# An antibody Fv against a LAGLIDADG homing endonuclease domain

The target was a homing endonuclease LAGLIDADG domain-containing protein.

Target sequence: MNLEAQWIVGFVDGEGCFHIAINSNQEMKLGVQVLAEFVVVQHESDRQILEALKAFWGCGVVRKNNKDCLCYRVRDLEQLKTRIVPFFEKHKLKTRKRIDFDTFRDVIALMDQQAHLTLEGVEKINQIRKTMNRKGISKIESSSS

Starting Fv, numbered sequentially along each chain: VH: QVQLQESGPGLVKPSETLSLTCTVSGFSVSDSMLHWVRQAPGKGLEWLGVIFNDDIANYNTPFTSRLTISVDTSKNQFSLKLSSVTAADTAVYYCARTGSGALAHWGQGTLVTVSS VL: EIVLTQSPDFQSVTPKEKVTITCRASQSVGKNLHWYQQKPDQSPKLLIKHASTLQSGIPSRFSGSGSGTDFTLTINSLEAEDAATYYCQQSDALPFTFGQGTKLEIK

Co-folded model of the target and the binder:
């Protein structure tokens, strides 16, 4: 399956997720762990699309997500930095997911500087990630005019 | 202008629960790491615990079974509850906010006396 | 947990003299060591963060140095208003810990 960049952009605009998690982890010095990942979820009957994304980026895994869904997932920081982020910097997303990507890219840059291993960096990443996945803001803004 | 202010009863009976509230302004409680620190009369500073993102709490080891730190985002407050208190829990209690790992902003402190 | 040991516990000092307070950590904390001043009946006040970064509004006679396990707070020309108790605190790991304090008095 040959995937064109423009098709991938449109597909990820619809089906992709740029995700930052901060979880409790008592084994970490600061009691928390920052995890970044890029995920595409599809029904298992569409496994070939997920394998094509894996082949296209040359990284990541295809795993069972839940029930009858699979995911293509990249969570290695170096792979996110060198393969996922540069692709969407060159080939711009068209929907509000572009804002989520820009935020994700900023967090990846911070994690590359090891900011997630400091208290200040975790606090900054938390503030940034809370702006992701905000819904209904556009409607509120248009109604205030 | 970040401000923190502790409030709560100054006297608590042994075996009861000490309950304090920190009211904050100039920032959101959900966007900061917020700490409780205490100081027994004539003694040093003792870190009690931290809450982050209104649900990630970490407590100093001696307090893990007695201490709860929680957030009320609607009132921009965070709280301390310390159960089963004794005279050893008599102290000035401070709330504080982290800035780069340091406790950059402190409340004025409130004395809590545990006495029958 | 990381134990911080300050030296000395108490010091009586003549104005204009140089004062040195040390803080020794039981394991390396990198530069994640902070200094506080506490005057009677007041909250602690952050003086220096990350071993050596002087906070805004703190007089330049205060300085800090060190990394790893050995840290020093220096007051180059002591003034009467510097009579207080001084604490170090590490933020390298939870639980955060404080040194036992160093009380400075004016002779």
């Amino acid at each position: 399956m040959n995937l064109e960049a423009q098709w991938i952009v449109g597909f990820v605009d619809g089906e992709g997720c740029f995700h930052i998690a901060i979880n409790s982890n008592q084994e970490m010095k600061l009691g928390v762990q920052v995890l970044a990942e890029f995920v595409v979820v599809q029904h298992e009957s569409d496994r070939q699309i997920l394998e094509a994304l894996k082949a296209f980026w040359g990284c990541g895994v295809v795993r069972k997500n839940n029930k009858d869904c699979l995911c293509y997932r990249v969570r290695d920081l170096e792979q996110l930095k060198t393969r996922i982020v540069p692709f969407f910097e060159k080939h711009k997303l068209k929907t509000r997911k572009r804002i989520d990507f820009d935020t994700f890219r900023d967090v990846i840059a911070l994690m590359d500087q090891q900011a997630h291993l400091t208290l200040e960096g975790v606090e900054k990443i938390n503030q940034i990630r809370k702006t992701m996945n905000r819904k209904g803001i556009s409607k509120i803004e248009s109604s205030s005019s | 202008q970040v401000q923190l202010q502790e409030s709560g009863p100054g006297l608590v009976k042994p075996s009861e629960t000490l309950s304090l509230t920190c009211t904050v302004s100039g920032f959101s409680v959900s966007d900061s790491m917020l700490h409780w620190v205490r100081q027994a009369p004539g003694k040093g500073l003792e870190w009690l615990g931290v809450i982050f993102n209104d649900d990630i709490a970490n407590y100093n080891t001696p307090f893990t079974s007695r201490l709860t730190i929680s957030v009320d985002t609607s009132k921009n407050q965070f709280s301390l509850k310390l159960s089963s208190v004794t005279a050893a829990d008599t102290a000035v209690y401070y709330c504080a906010r982290t800035g780069s790992g340091a406790l950059a902003h402190w409340g004025q402190g409130t004395l809590v006396t545990v006495s029958s | 947990e990381i134990v911080l040991t300050q030296s000395p516990d108490f010091q009586s000092v003549t104005p204009k003299e140089k004062v040195t307070i040390t803080c020794r950590a039981s394991q390396s904390v990198g530069k994640n060591l902070h200094w506080y001043q506490q005057k009677p009946d007041q909250s602690p006040k952050l003086l220096i963060k990350h071993a050596s970064t002087l906070q805004s509004g703190i007089p330049s006679r205060f300085s800090g140095s060190g990394s790893g396990t050995d840290f020093t707070l220096t007051i180059n020309s002591l003034e009467a208003e510097d009579a207080a108790t001084y604490y170090c605190q590490q933020s390298d790991a939870l639980p955060f810990t404080f040194g036992q304090g160093t009380k400075l008095e004016i002779k």

All structures and outcomes here were predicted by computation, and none was measured in a laboratory.

## The light chain at target Leu119

The first step made the light-chain change F96M in CDR-L3. The starting design had no reliable placement on the target, so no contacts could be assigned to Phe96. Predicted binding was greatly improved, and this variant became the current lead. Met96 rested against Leu119, on a helical part of the target. A flexible methionine probably fitted around this leucine more easily than a rigid aromatic ring could.

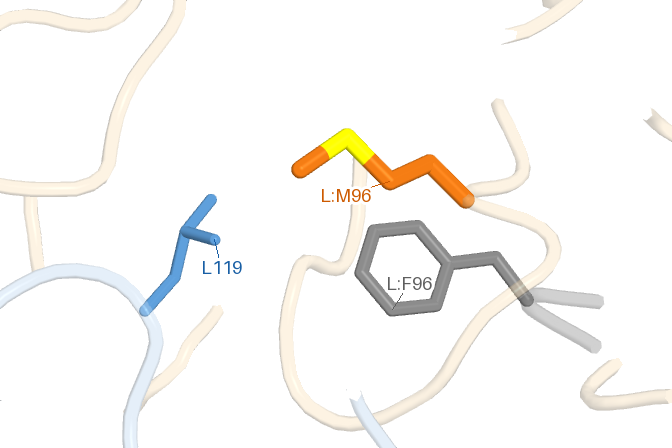
Light-chain F96M beside target Leu119, with the old side chain in gray, the new one in orange and the target residue in blue. These views use one predicted model apiece and draw its polar contacts as dashes; the text goes by what most predictions agree on, which may be fewer bonds.

## The loops facing the target's helical surface

The second step combined heavy-chain S30A with light-chain N32D. The serine had only grazed target Lys130, and the asparagine target Thr118. Predicted binding was essentially unchanged, and neither change was kept. Heavy-chain Ala30 made a backbone hydrogen bond to Lys130, while light-chain Asp32 still only brushed Thr118. Both side chains seemed peripheral in this design.

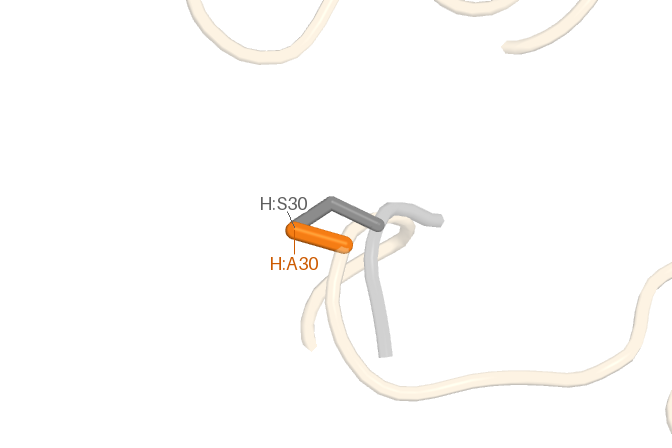
Heavy-chain S30A, with no target residue near enough to be drawn.

Next came heavy-chain G26Y and G101A. Gly26 had no lasting contact with the target, whereas Gly101, in CDR-H3, hydrogen-bonded through its backbone to target Glu123. The calculation showed no real preference, so the current lead stood. Tyr26 found no partner, and Ala101 kept the hydrogen bond while touching target Leu119 and Glu120. Heavy-chain Met33 also reached Glu123. There was evidently room for a methyl group at position 101, although the added contacts brought no net gain.

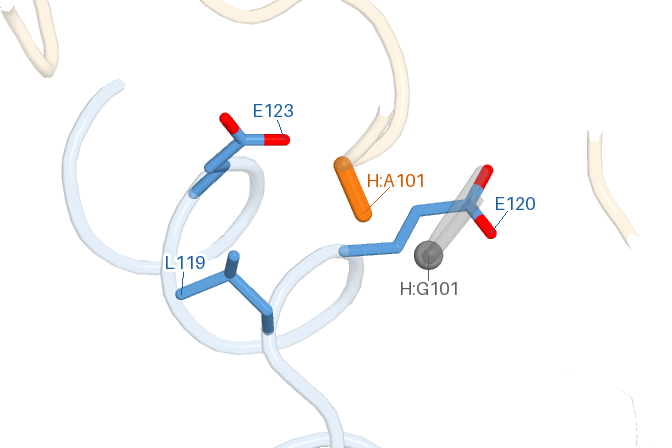
Heavy-chain G101A with target Leu119, Glu120 and Glu123.

Heavy-chain R97F replaced an arginine at the base of CDR-H3 that made no consistent contact with the target. The modelled interaction got weaker, and the arginine was retained. Phe97 grazed target Glu123, but two polar links disappeared: the salt bridge from heavy-chain Asp31 to target Lys130, and the hydrogen bond from heavy-chain Gly101 to Glu123. Arg97 may have served indirectly, holding the loops in shape for these interactions.

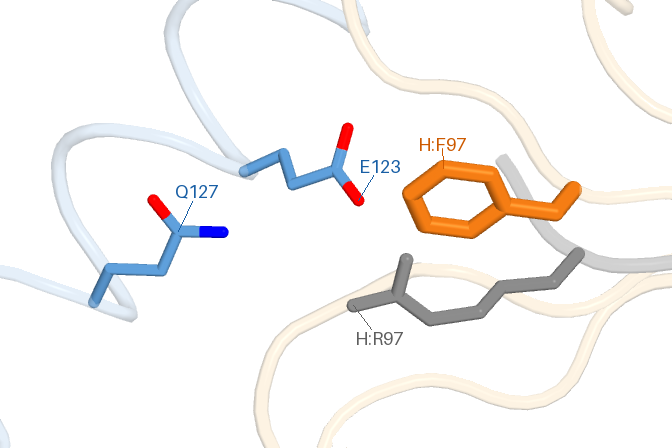
Heavy-chain R97F with target Glu123 and Gln127.

The fifth step paired heavy-chain T98S and S100L. Thr98 had lain against target Leu119 and Glu123, and Ser100 had made a backbone hydrogen bond to Glu123. The pair was strongly disfavored by the calculation and was dropped. The Fv could no longer be placed reliably. Losing the threonine's methyl group may have loosened the packing, or leucine may have been ill suited to an acidic surface; this step could not separate the two.

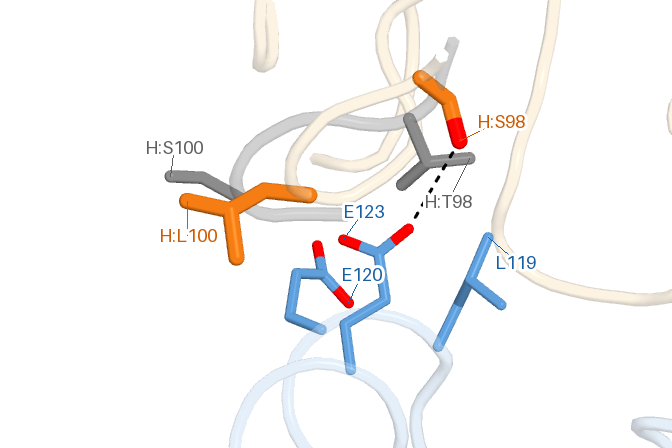
Heavy-chain T98S and S100L with target Leu119, Glu120 and Glu123.

Heavy-chain D54K and S100D followed. Asp54, in CDR-H2, had no regular partner on the target, while Ser100 had its backbone bond to target Glu123. Predicted binding was improved, and both changes joined light-chain F96M in the current lead. Lys54 made no lasting contact either, and Asp100 only skimmed target Glu120 and Glu123. Heavy-chain Met33 gained packing against Glu123, while light-chain His50 lost a hydrogen bond to Glu120. These contacts did not explain the gain, particularly with an aspartate now near two glutamates, and neither change could be credited alone.

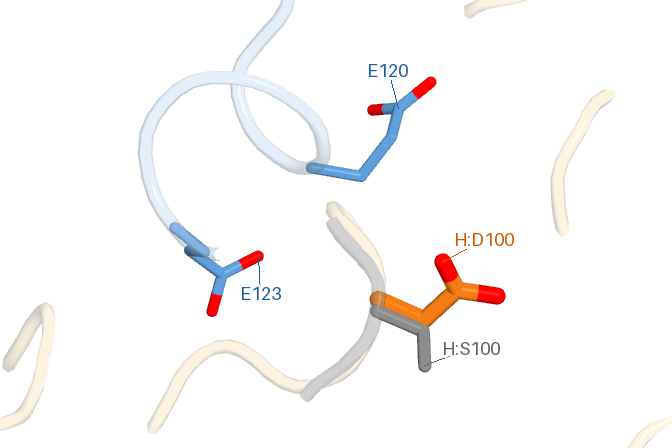
Heavy-chain S100D with target Glu120 and Glu123.

The seventh step, heavy-chain T98D, altered a threonine that in the current lead leaned on target Glu123. The modelled interaction became much weaker, so Thr98 stayed. No dependable arrangement of the complex emerged. A carboxylate pressed directly against the glutamate would probably have been repelled, as well as costly to remove from water.

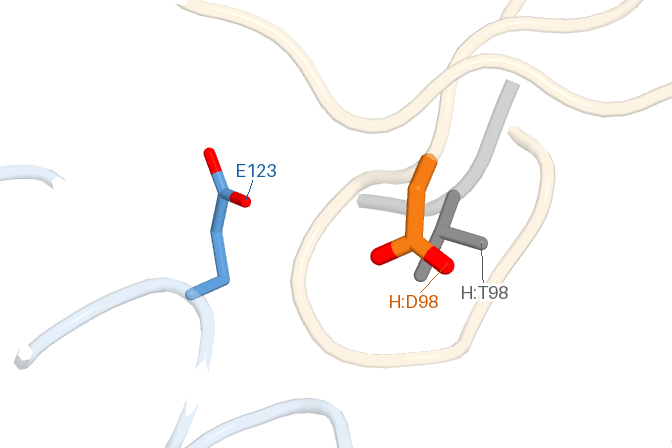
Heavy-chain T98D with target Glu123.

Heavy-chain G101T then put a threonine in place of the glycine whose backbone bonded to target Glu123. Predicted binding was sharply reduced, and the change was discarded. The position of the Fv became uncertain. Since alanine had been tolerated in an earlier lead, the likely difficulty was the larger, branched side chain, which could crowd the target or strain the loop.

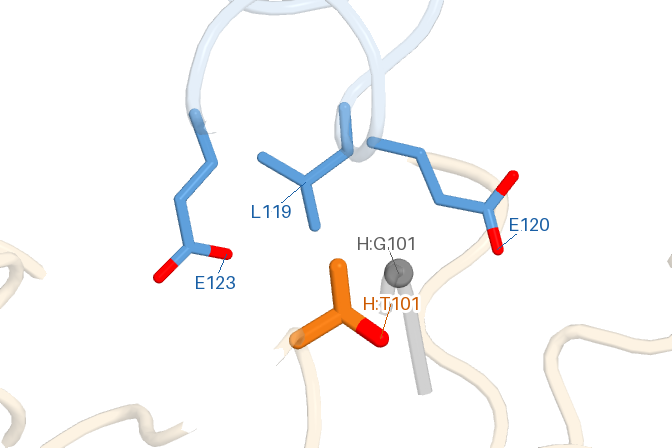
Heavy-chain G101T with target Leu119, Glu120 and Glu123.

## Where the target's helix meets its strands

The ninth step made heavy-chain M33W and F52N. Met33 had nestled against target Leu119, Val122 and Glu123, and Phe52 had spanned the target's strand residue Ile22 and its helical Val122 and Asn126. The calculation heavily disfavored the pair, and neither was carried forward. No trustworthy contacts could be read. Tryptophan may have overfilled the methionine's space, and asparagine would have been a poor cover for a largely nonpolar patch. Either might have sufficed.

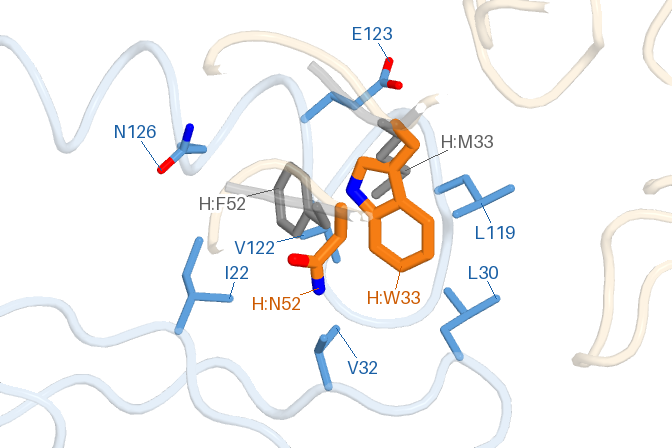
Heavy-chain M33W and F52N with target residues including Ile22, Leu119, Val122, Glu123 and Asn126.

Heavy-chain I56K was tried together with A102T. Ile56 had covered target Ile22, Asn23, Ser24 and Val32 on the strands, while Ala102 had no persistent contact. Predicted binding was reduced, leaving the current lead in place. Lys56 made a backbone hydrogen bond to Ser24, and heavy-chain Asp55 also touched that serine and bonded to its backbone. However, the isoleucine's broad packing was gone, and heavy-chain Met33 left target Glu123. The new polar contacts apparently did not repay the lost packing, though Thr102, itself without a target partner, could have had an indirect effect.

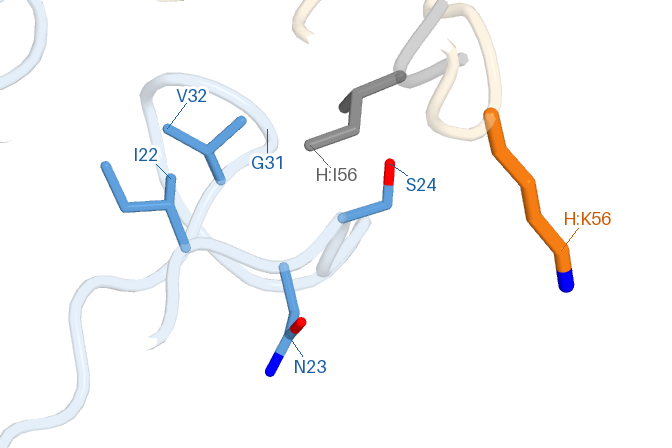
Heavy-chain I56K with target Ile22, Asn23, Ser24, Gly31 and Val32.

## Around target Glu120, Val122 and Glu123

The eleventh step, heavy-chain G101L, returned to the glycine hydrogen-bonded to target Glu123. A far weaker modelled interaction resulted, and glycine was kept. The complex had no well-defined geometry. Unlike threonine, leucine does not branch next to the backbone, so bulk seemed the simpler explanation for both results.

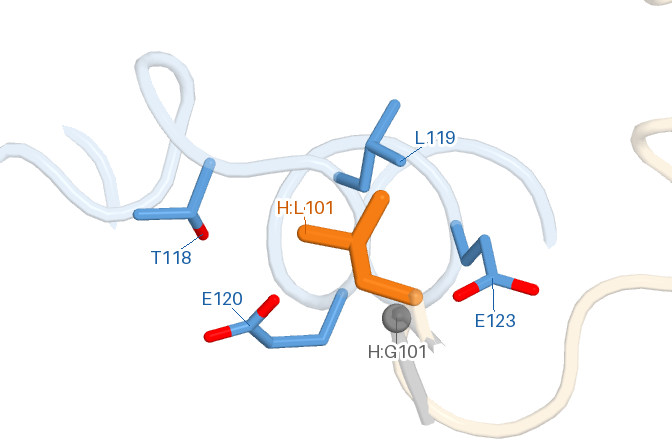
Heavy-chain G101L laid onto the earlier design's pose, with target Thr118, Leu119, Glu120 and Glu123.

Heavy-chain F52L was then combined with light-chain N32D. The phenylalanine had contacted target Ile22, Val122 and Asn126, and the asparagine now lightly touched target Glu120. Predicted binding was greatly reduced, and both changes were set aside. Leu52 reached only Asn126, while Asp32 brought a negative charge close to Glu120. Heavy-chain Ile56 lost target Val32 and light-chain Met96 lost target Leu119, although heavy-chain Asp100 gained a backbone bond to target Glu123. Because N32D had been tolerated in the second step, the missing aromatic ring was a plausible cause, but charge repulsion may also have mattered in this lead.

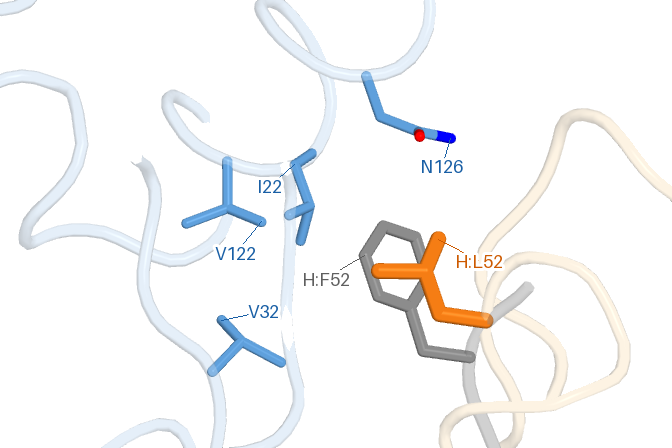
Heavy-chain F52L with target Ile22, Val32, Val122 and Asn126.

Heavy-chain G101F introduced an aromatic ring where glycine had offered its backbone to target Glu123. It was strongly disfavored by the calculation and was not adopted. The Fv had no convincing placement, consistent with a site that had room for little more than a methyl group.

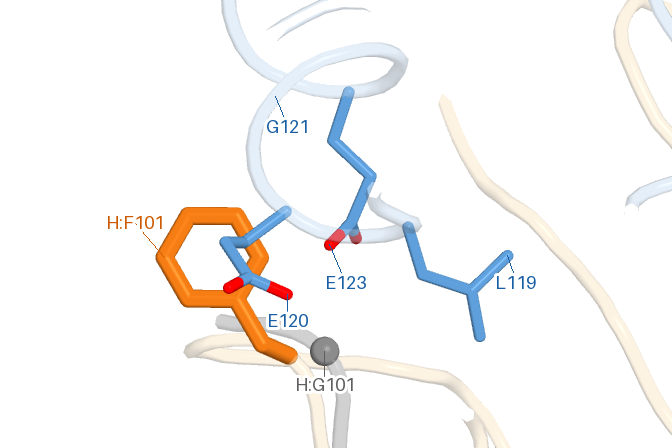
Heavy-chain G101F laid onto the earlier design's pose, with target Leu119, Glu120, Gly121 and Glu123.

Heavy-chain D100M replaced the aspartate that skimmed target Glu120 and Glu123. The modelled interaction got much weaker, and Asp100 remained. Met100 touched the same glutamates just as lightly, so the contacts offered no explanation. Together with the earlier leucine variant, the result suggested that a short polar residue suited this position, perhaps through loop shape or exposure to water.

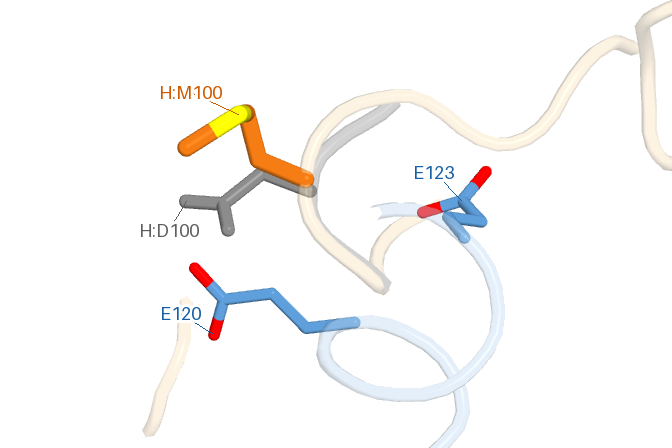
Heavy-chain D100M with target Glu120 and Glu123.

## The interface as a whole

The best design carried light-chain F96M and heavy-chain D54K and S100D. Its predicted binding was greatly improved over the start, and its interface was modelled with moderate confidence.

Final sequence: VH: QVQLQESGPGLVKPSETLSLTCTVSGFSVSDSMLHWVRQAPGKGLEWLGVIFNKDIANYNTPFTSRLTISVDTSKNQFSLKLSSVTAADTAVYYCARTGDGALAHWGQGTLVTVSS VL: EIVLTQSPDFQSVTPKEKVTITCRASQSVGKNLHWYQQKPDQSPKLLIKHASTLQSGIPSRFSGSGSGTDFTLTINSLEAEDAATYYCQQSDALPMTFGQGTKLEIK

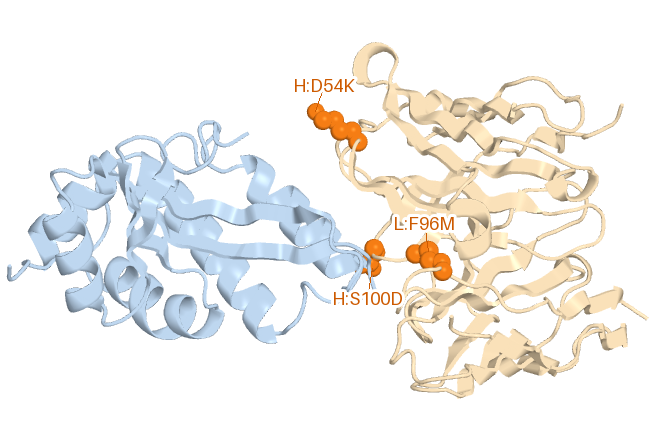
The whole final complex, with the target in pale blue, the binder in pale orange and the side chains that differ from the start as orange spheres.

The predictions favored closely fitted packing across the target's helical surface and adjoining strands. Light-chain Met96 and heavy-chain Met33 supplied flexible nonpolar side chains at target Leu119. Heavy-chain Phe52 laid an aromatic ring across target Ile22 and Val122, and heavy-chain Ile56 covered the strands. Near target Glu123, the preferred heavy-chain residues were compact: threonine at 98, a short polar side chain at 100, and glycine, or at most alanine, at 101.

Polar contacts completed the modelled interface, although none of the following was varied. Heavy-chain Asp31 and light-chain Asp92 formed salt bridges with target Lys130 and Lys29, respectively. Heavy-chain Asn53 hydrogen-bonded to target Asn126, and light-chain Leu94 paired backbone to backbone with Lys29.

In the heavy chain, the calculation disfavored bulk at 101, aspartate at 98, methionine at 100 and phenylalanine in place of Arg97. On the less certain evidence of paired changes, it also argued against enlarging Met33, shrinking Phe52 or giving position 56 a charge.